The starting design was a nanobody of 126 residues, modelled against an mRNA interferase from the Parcubacteria group.

Target sequence: MPHIESYPKKGDIAWCTLNPIKGHEQSGLRPCVVISGSIFNQKTGTAVVCPITSKDKKDFYFRIVVETLTVKGFIMADQIRTVDWKERVIRIDGSVSVSALQKVYGTLSVLFDTV

Starting nanobody: EVQLVESGGGLVQAGDSLRLSCTASGRISNPNAMAWFRQAPGKEREFVSVIFLSDGGTDYADSVRGRFSISADSAKNTVYLQMNSLKPEDTAVYYCAVIQRTRPSIGGAEEYYPHWGQGTQVTVSS

Folding the sequences together gives this model.
Amino acid sequence: MPHIESYPKKGDIAWCTLNPIKGHEQSGLRPCVVISGSIFNQKTGTAVVCPITSKDKKDFYFRIVVETLTVKGFIMADQIRTVDWKERVIRIDGSVSVSALQKVYGTLSVLFDTV
Amino acid sequence: EVQLVESGGGLVQAGDSLRLSCTASGRISNPNAMAWFRQAPGKEREFVSVIFLSDGGTDYADSVRGRFSISADSAKNTVYLQMNSLKPEDTAVYYCAVIQRTRPSIGGAEEYYPHWGQGTQVTVSS
Repeated sequence: MPHIESYPKKGDIAWCTLNPIKGHEQSGLRPCVVISGSIFNQKTGTAVVCPITSKDKKDFYFRIVVETLTVKGFIMADQIRTVDWKERVIRIDGSVSVSALQKVYGTLSVLFDTV
Repeated sequence: EVQLVESGGGLVQAGDSLRLSCTASGRISNPNAMAWFRQAPGKEREFVSVIFLSDGGTDYADSVRGRFSISADSAKNTVYLQMNSLKPEDTAVYYCAVIQRTRPSIGGAEEYYPHWGQGTQVTVSS
């Protein structure tokens, strides 16, 4: 049974339960940005997300700030994850600006070394 | 620093009820949520329930929905988990978590990283 009434949309700030990965953070509930397209999310039951952190990394190539009434921090575009949103997305809590989302996509383009 | 103290675990029979409580103390600054997780032997820690402190909204894992109820006393930084109709599959160590923005220590975790307690054992015999 999904926790949210509808599928996540691109740009949504989503509270996600994330599983542990070796060399990464422990499992827990944390805010993320949905970066996958809304139609993809609806049809697949999955979403691609980037976690939000308050940790300011000195060597962060592209600093992407999020500040809403309830969530403040930086989008970790280099730590993307695919999640089953029916199980893992607990709440949608607003959305990031179009500008912030565009910066996430720009950062991903650099990380993937696209031609 | 944040400290979390869980209590209320124990050995019960299937069908029984238990109420867990958890009090957070230390550097608590407008937490976003308080939550319960559990870890059964040989399994990964899994989400059980959450209460968002801004509006009191709650949610549950499917395995406990309808049987468990989360509530909070935000003035005391305390969260409760009422567990009804317990099953042997509910046997686990139950961990309380506080989710908030915190200043990381040197090499430390992200601000939204959950702070965990030591856990309280719940054992449900058939």

Numbering runs sequentially along each chain, without an antibody scheme. All structures and binding effects here are model predictions, not experimental findings.

The nanobody lay across the target's strands and neighbouring loops. Its Asn32, Phe52, Ile99 and Tyr112 surrounded target Trp15, with Tyr112 also covering target Pro31, Ile52 and Val71. In CDR2, Asp55 formed a salt bridge with target Arg91 and Asp59 hydrogen-bonded to target His3, while framework Phe47 rested on target Thr17 and Ile90.

## Mutant 1

Applied to this binder, Ala33 to Ile with Pro114 to Glu was predicted to be highly detrimental. Ala33 had made no lasting contact, and Pro114 had rested on target Gly28. No reliable pose emerged to implicate either mutation.

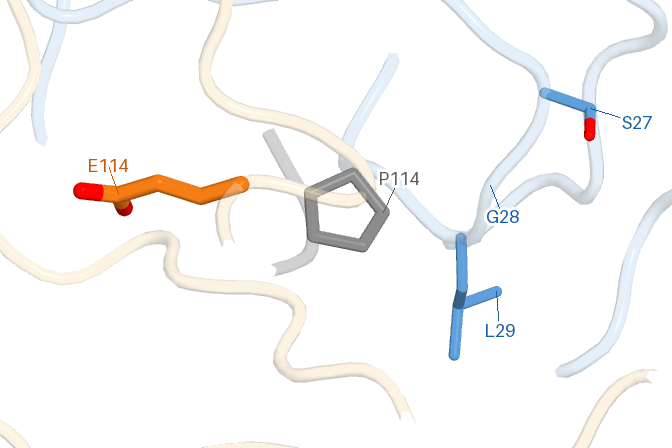
Pro114 to Glu on the earlier pose near target Ser27, Gly28 and Leu29, with old side chains gray, new ones orange and target residues blue. These views use one predicted model apiece and draw its polar contacts as dashes; some don't hold up in repeat predictions, and the text doesn't count them.

## Mutant 2

With Ala109 to Gly and Glu110 to Phe, predicted affinity was essentially neither gained nor lost. Glu110 had sat near the like-charged target Glu25; Phe110 made backbone hydrogen bonds with target Thr53, Ser54 and Lys55, which Gly109 grazed. Binder Tyr113 left target Glu25, perhaps offsetting the gains.

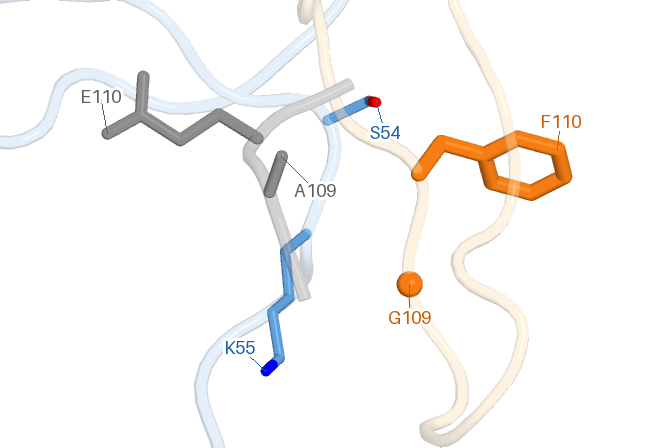
Glu110 to Phe and Ala109 to Gly, overlaid on the new pose near target Ser54 and Lys55.

## Mutant 3

In this binder, Arg101 to Met with Tyr112 to Phe boosted predicted binding. The pose shifted and Phe112 withdrew. Met101, whose predecessor had contacted only target Lys72, took over the patch at target Trp15, Pro31 and Ile52, reached Thr53 and Ser54, and paired backbones with Lys72. Flexible, nonpolar methionine plausibly suited this largely hydrophobic surface. Binder Pro104 also settled on target Lys72. This became the best design so far.

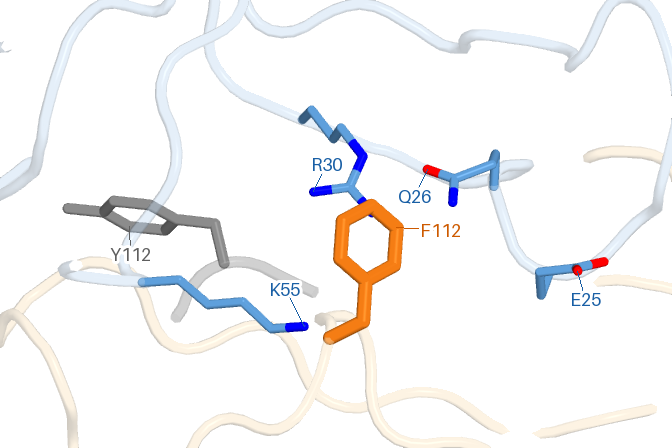
Tyr112 to Phe, overlaid on the new pose with target Glu25, Gln26, Arg30 and Lys55.

## Mutant 4

The mutant carrying Asn32 to Met and Pro104 to Lys was predicted to bind far less strongly than the best design so far. Met32 still touched target Trp15 but lacked asparagine's hydrogen bond to the target Thr70 backbone. Lys104 gave up proline's packing on target Lys72 and Phe74, possibly through charge repulsion, and binder Met101 slipped off target Ile52, Thr53 and Ser54.

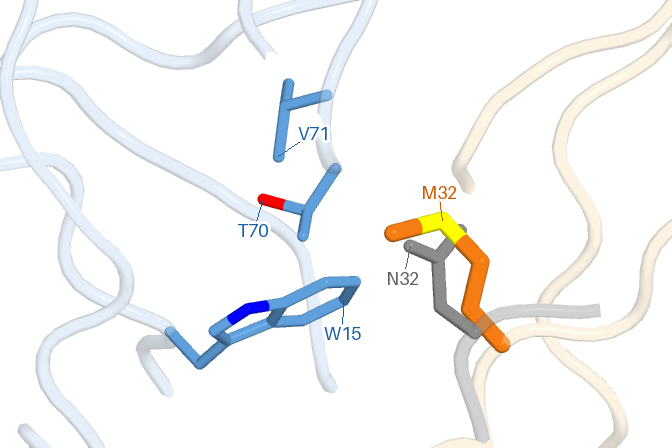
Asn32 to Met beside target Trp15, Thr70 and Val71.

## Mutant 5

Together, Gly57 to Phe, Thr102 to Ser, Ser105 to Tyr and Glu110 to Leu were predicted to be roughly neutral. Phe57 packed on target Arg91, Ser102 stayed on target Thr70, and Leu110 made no lasting contact. Tyr105 traded a backbone bond with target Ser54 for packing on Asp56, while binder Phe52 left target Ile90. Gains and losses may have cancelled.

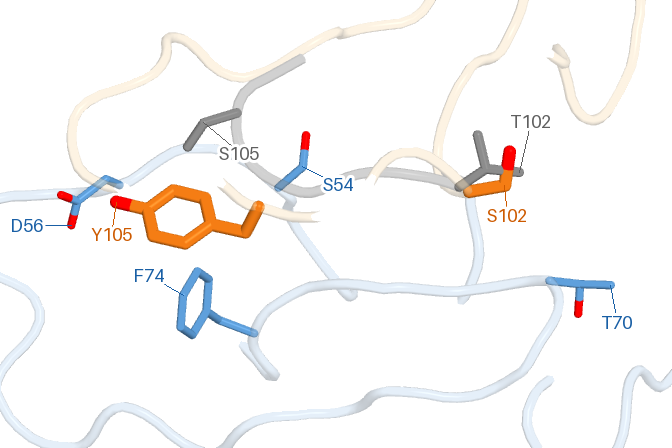
Ser105 to Tyr and Thr102 to Ser, overlaid on the new pose near target Ser54, Asp56, Thr70 and Phe74.

## Mutant 6

As a result of Pro31 to Ile, Asn32 to Asp, Met101 to Arg and Phe112 to Tyr, predicted affinity fell sharply, leaving no dependable pose. The latter pair merely restored starting residues, casting suspicion on CDR1, where Asp32 lacked the amide that had donated a hydrogen bond to the target Thr70 backbone.

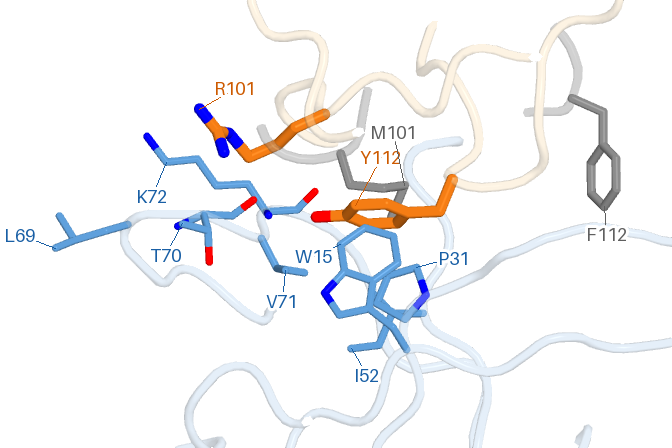
Phe112 to Tyr and Met101 to Arg on the earlier pose near target Trp15, Pro31, Ile52 and Lys72.

## Mutant 7

Combining Phe52 to His, Asp59 to Trp, Thr102 to Ser and Phe112 to Tyr greatly reduced predicted binding, and placement became uncertain. Ser102 and Tyr112 had been tolerated before. Likelier causes were polar histidine replacing the ring against target Trp15, Ile90 and Arg91, or bulky tryptophan replacing the hydrogen-bond partner of target His3.

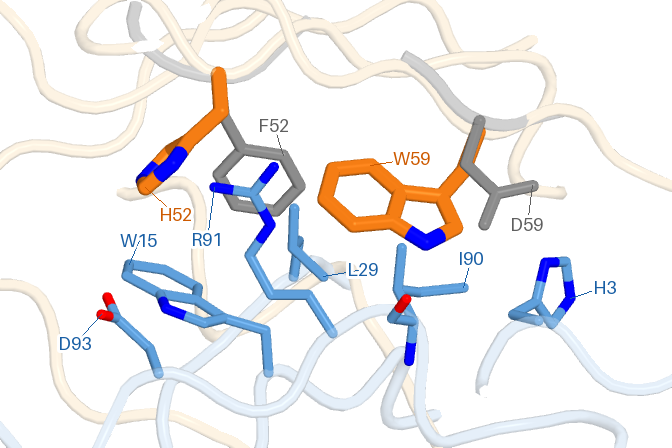
Asp59 to Trp and Phe52 to His on the earlier pose near target His3, Trp15, Ile90 and Arg91.

## Mutant 8

With Asn32 to Ile, Phe52 to Asp, Glu111 to Trp and Phe112 to Ser, the mutant was expected to bind far more weakly and had no convincing pose. Positions 111 and 112 had scarcely engaged the target, so losing the amide and aromatic ring beside target Trp15 probably mattered more.

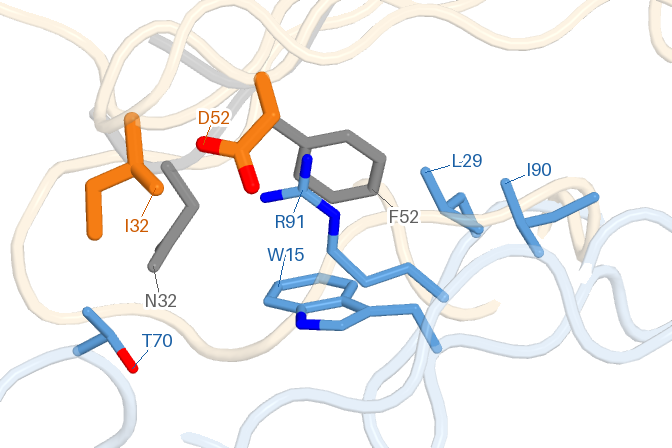
Phe52 to Asp and Asn32 to Ile on the earlier pose near target Trp15, Thr70, Ile90 and Arg91.

## Mutant 9

Applied to the binder, Val50 to Met with Ser54 to Tyr was predicted to be very damaging. Val50 had packed on target Leu29, and binder Ser54 had brushed target Arg91. Larger side chains may have crowded the interface, but no trustworthy pose showed this.

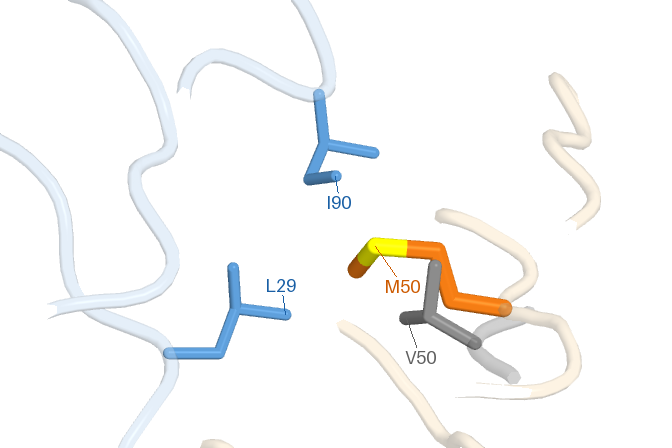
Val50 to Met near target Leu29 and Ile90.

## Mutant 10

After Gly57 to Asp and Glu110 to Gly, predicted affinity dropped steeply, with no reliable placement. The original residues had only skimmed target Arg91 and Lys55, respectively, so contacts did not explain the loss.

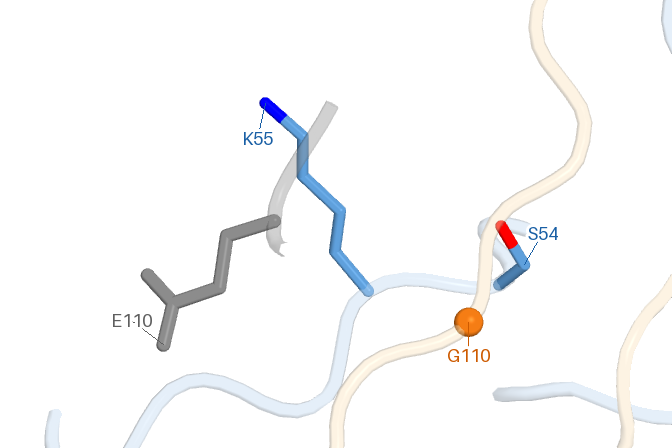
Glu110 to Gly on the earlier pose near target Ser54 and Lys55.

## Mutant 11

In this binder, Ala109 to Gly with Pro114 to Glu strengthened predicted binding. Gly109 grazed target Lys55, and Glu114 lay lightly along target Ser27, Gly28 and Leu29. The clearer gains came elsewhere: binder Ile99 packed on target Leu29, while binder Glu111 and Tyr113 hydrogen-bonded to target Thr53 and Arg30, respectively. Added flexibility may have let CDR3 settle. Both mutations were carried forward, although each had appeared in different company without benefit.

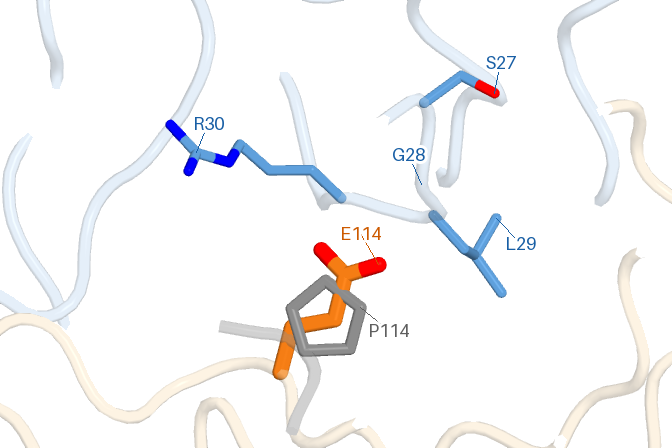
Pro114 to Glu beside target Ser27, Gly28, Leu29 and Arg30.

## Mutant 12

The mutant with Asp59 to Met and Arg103 to Lys was predicted to bind less strongly than the best design so far. Met59 kept contact with target Ile90 but lost the hydrogen bond to His3, the likeliest cost. Lys103 stayed as peripheral as arginine, and binder Phe112 lost a backbone bond to target Ser54.

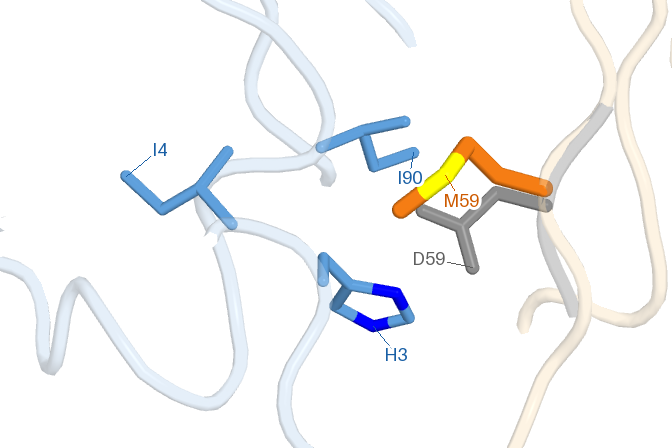
Asp59 to Met near target His3, Ile4 and Ile90.

## Mutant 13

Applied to the binder, Ser54 to Leu with Thr102 to Glu was predicted to be strongly detrimental. Both positions touched the target only faintly, before and after. The harm seemed indirect: binder Met101 lost its backbone pairing with target Lys72, Pro104 left that lysine, and binder Ile99 left target Leu29.

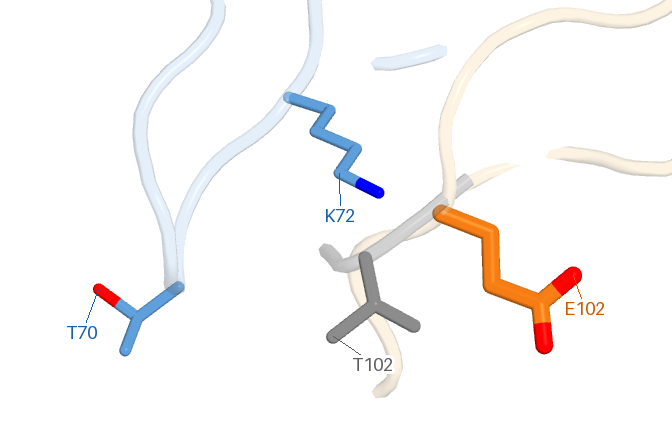
Thr102 to Glu near target Thr70 and Lys72.

## Mutant 14

As a result of Pro104 to Gly and Ser105 to Glu, predicted affinity declined. Packing on target Lys72 and Phe74 disappeared, as did the backbone bond to target Ser54. Binder Glu111 also released target Arg30 and Thr53, suggesting that the loop had loosened without its rigid proline.

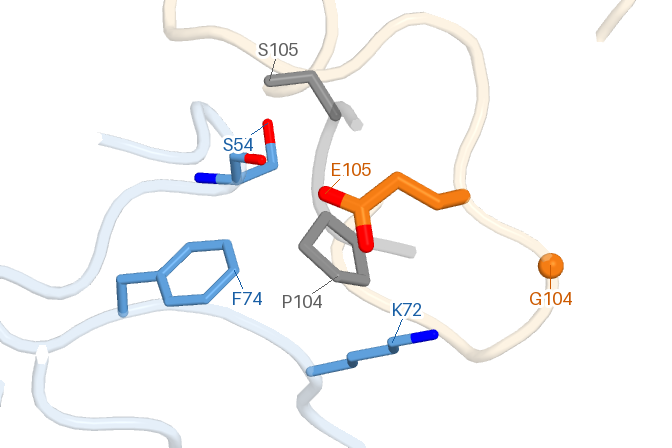
Pro104 to Gly and Ser105 to Glu, overlaid on the new pose near target Ser54, Lys72 and Phe74.

## Mutant 15

In this binder, Met101 to Arg with Glu114 to Ser severely reduced predicted binding and left the pose unresolved. Glu114 had made only light contact. Arginine had been tolerated at the start, when Tyr112 covered target Pro31 and Ile52, but was probably a poor substitute now that methionine filled that role.

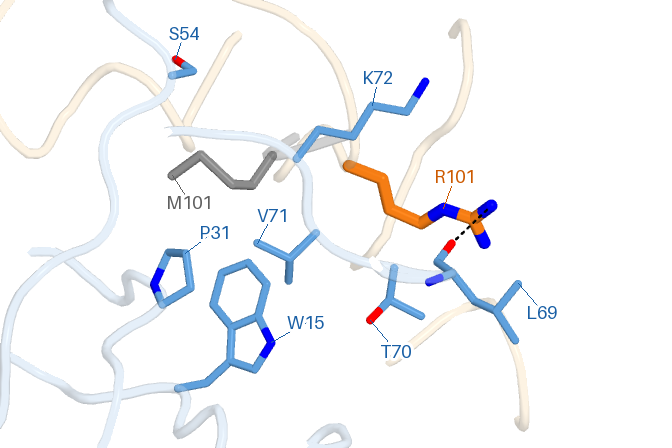
Met101 to Arg near target Trp15, Pro31, Ser54 and Lys72.

## Mutant 16

With Gly107 to Ser and Tyr113 to His, the mutant was expected to bind about as strongly as the best design so far. His113 reproduced tyrosine's packing and hydrogen bond with target Arg30, while Ser107 gave up only a glancing contact with target Asp56.

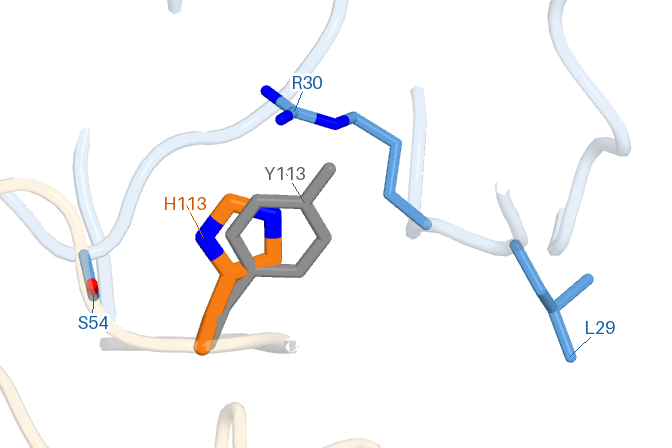
Tyr113 to His near target Leu29, Arg30 and Ser54.

## Mutant 17

Together, Met34 to Val, Gly57 to Phe, Ile99 to Val and Tyr113 to Glu were predicted to be beneficial. Glu113 formed a salt bridge with target Arg30 and hydrogen-bonded to Thr53 and Ser54, plausibly helping, though no mutation was isolated. Phe57 packed on target Arg91, Val99 stayed on target Trp15 and Leu29, and position 34 remained out of contact. Some CDR2 packing on target Leu29 and Ile90 was lost. These mutations were kept.

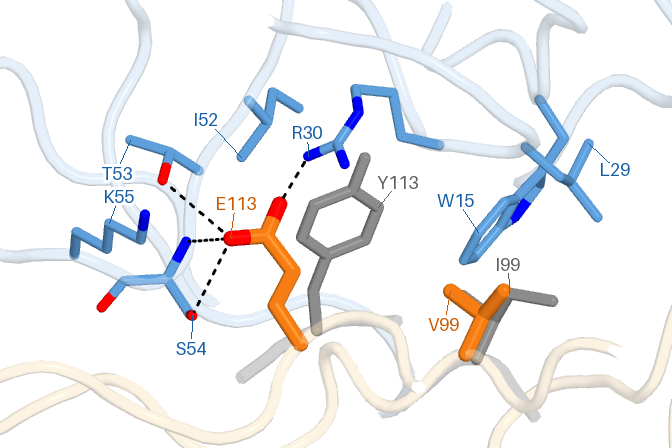
Tyr113 to Glu and Ile99 to Val near target Trp15, Leu29, Arg30, Thr53 and Ser54.

## The design and its target

Mutant 17, which inherited the mutations of mutants 3 and 11, was the best overall, with a confidently modelled interface and far better predicted binding than the start.

Final nanobody: EVQLVESGGGLVQAGDSLRLSCTASGRISNPNAVAWFRQAPGKEREFVSVIFLSDGFTDYADSVRGRFSISADSAKNTVYLQMNSLKPEDTAVYYCAVVQMTRPSIGGGEEFEEHWGQGTQVTVSS

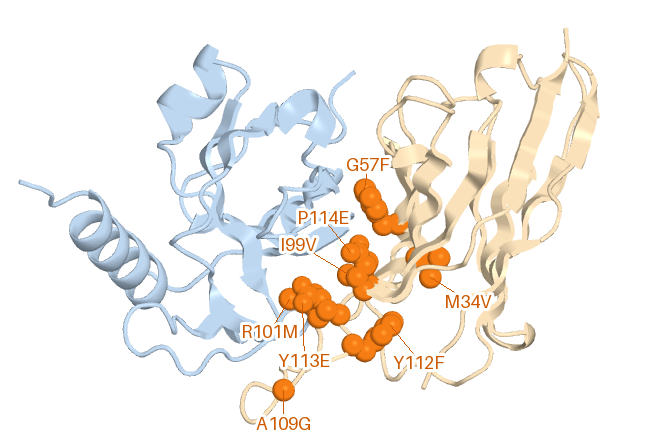
The final complex, target pale blue and binder pale orange, with side chains that differ from the start as orange spheres.

The predictions favored nonpolar cover for target Trp15, Leu29, Pro31 and Ile52, supplied by binder Met101, Phe52 and a branched aliphatic residue at 99. They favored acidic partners for the target's arginines: Glu113 and Glu114 for Arg30, and Asp55, supported by the rings of Phe52 and Phe57, for Arg91. Binder Asn32 and Asp59 supplied short polar side chains for the target's Thr70 backbone and His3, while binder Met101, Pro104 and Ser105 held CDR3 against target Lys72 and Ser54.

Changes to avoid, with the caution that each came alongside others, were replacing binder Asn32, Asp59 or Pro104, putting polar residues at 52, adding bulk at binder position 54, and returning arginine to 101 once methionine covered the hydrophobic patch.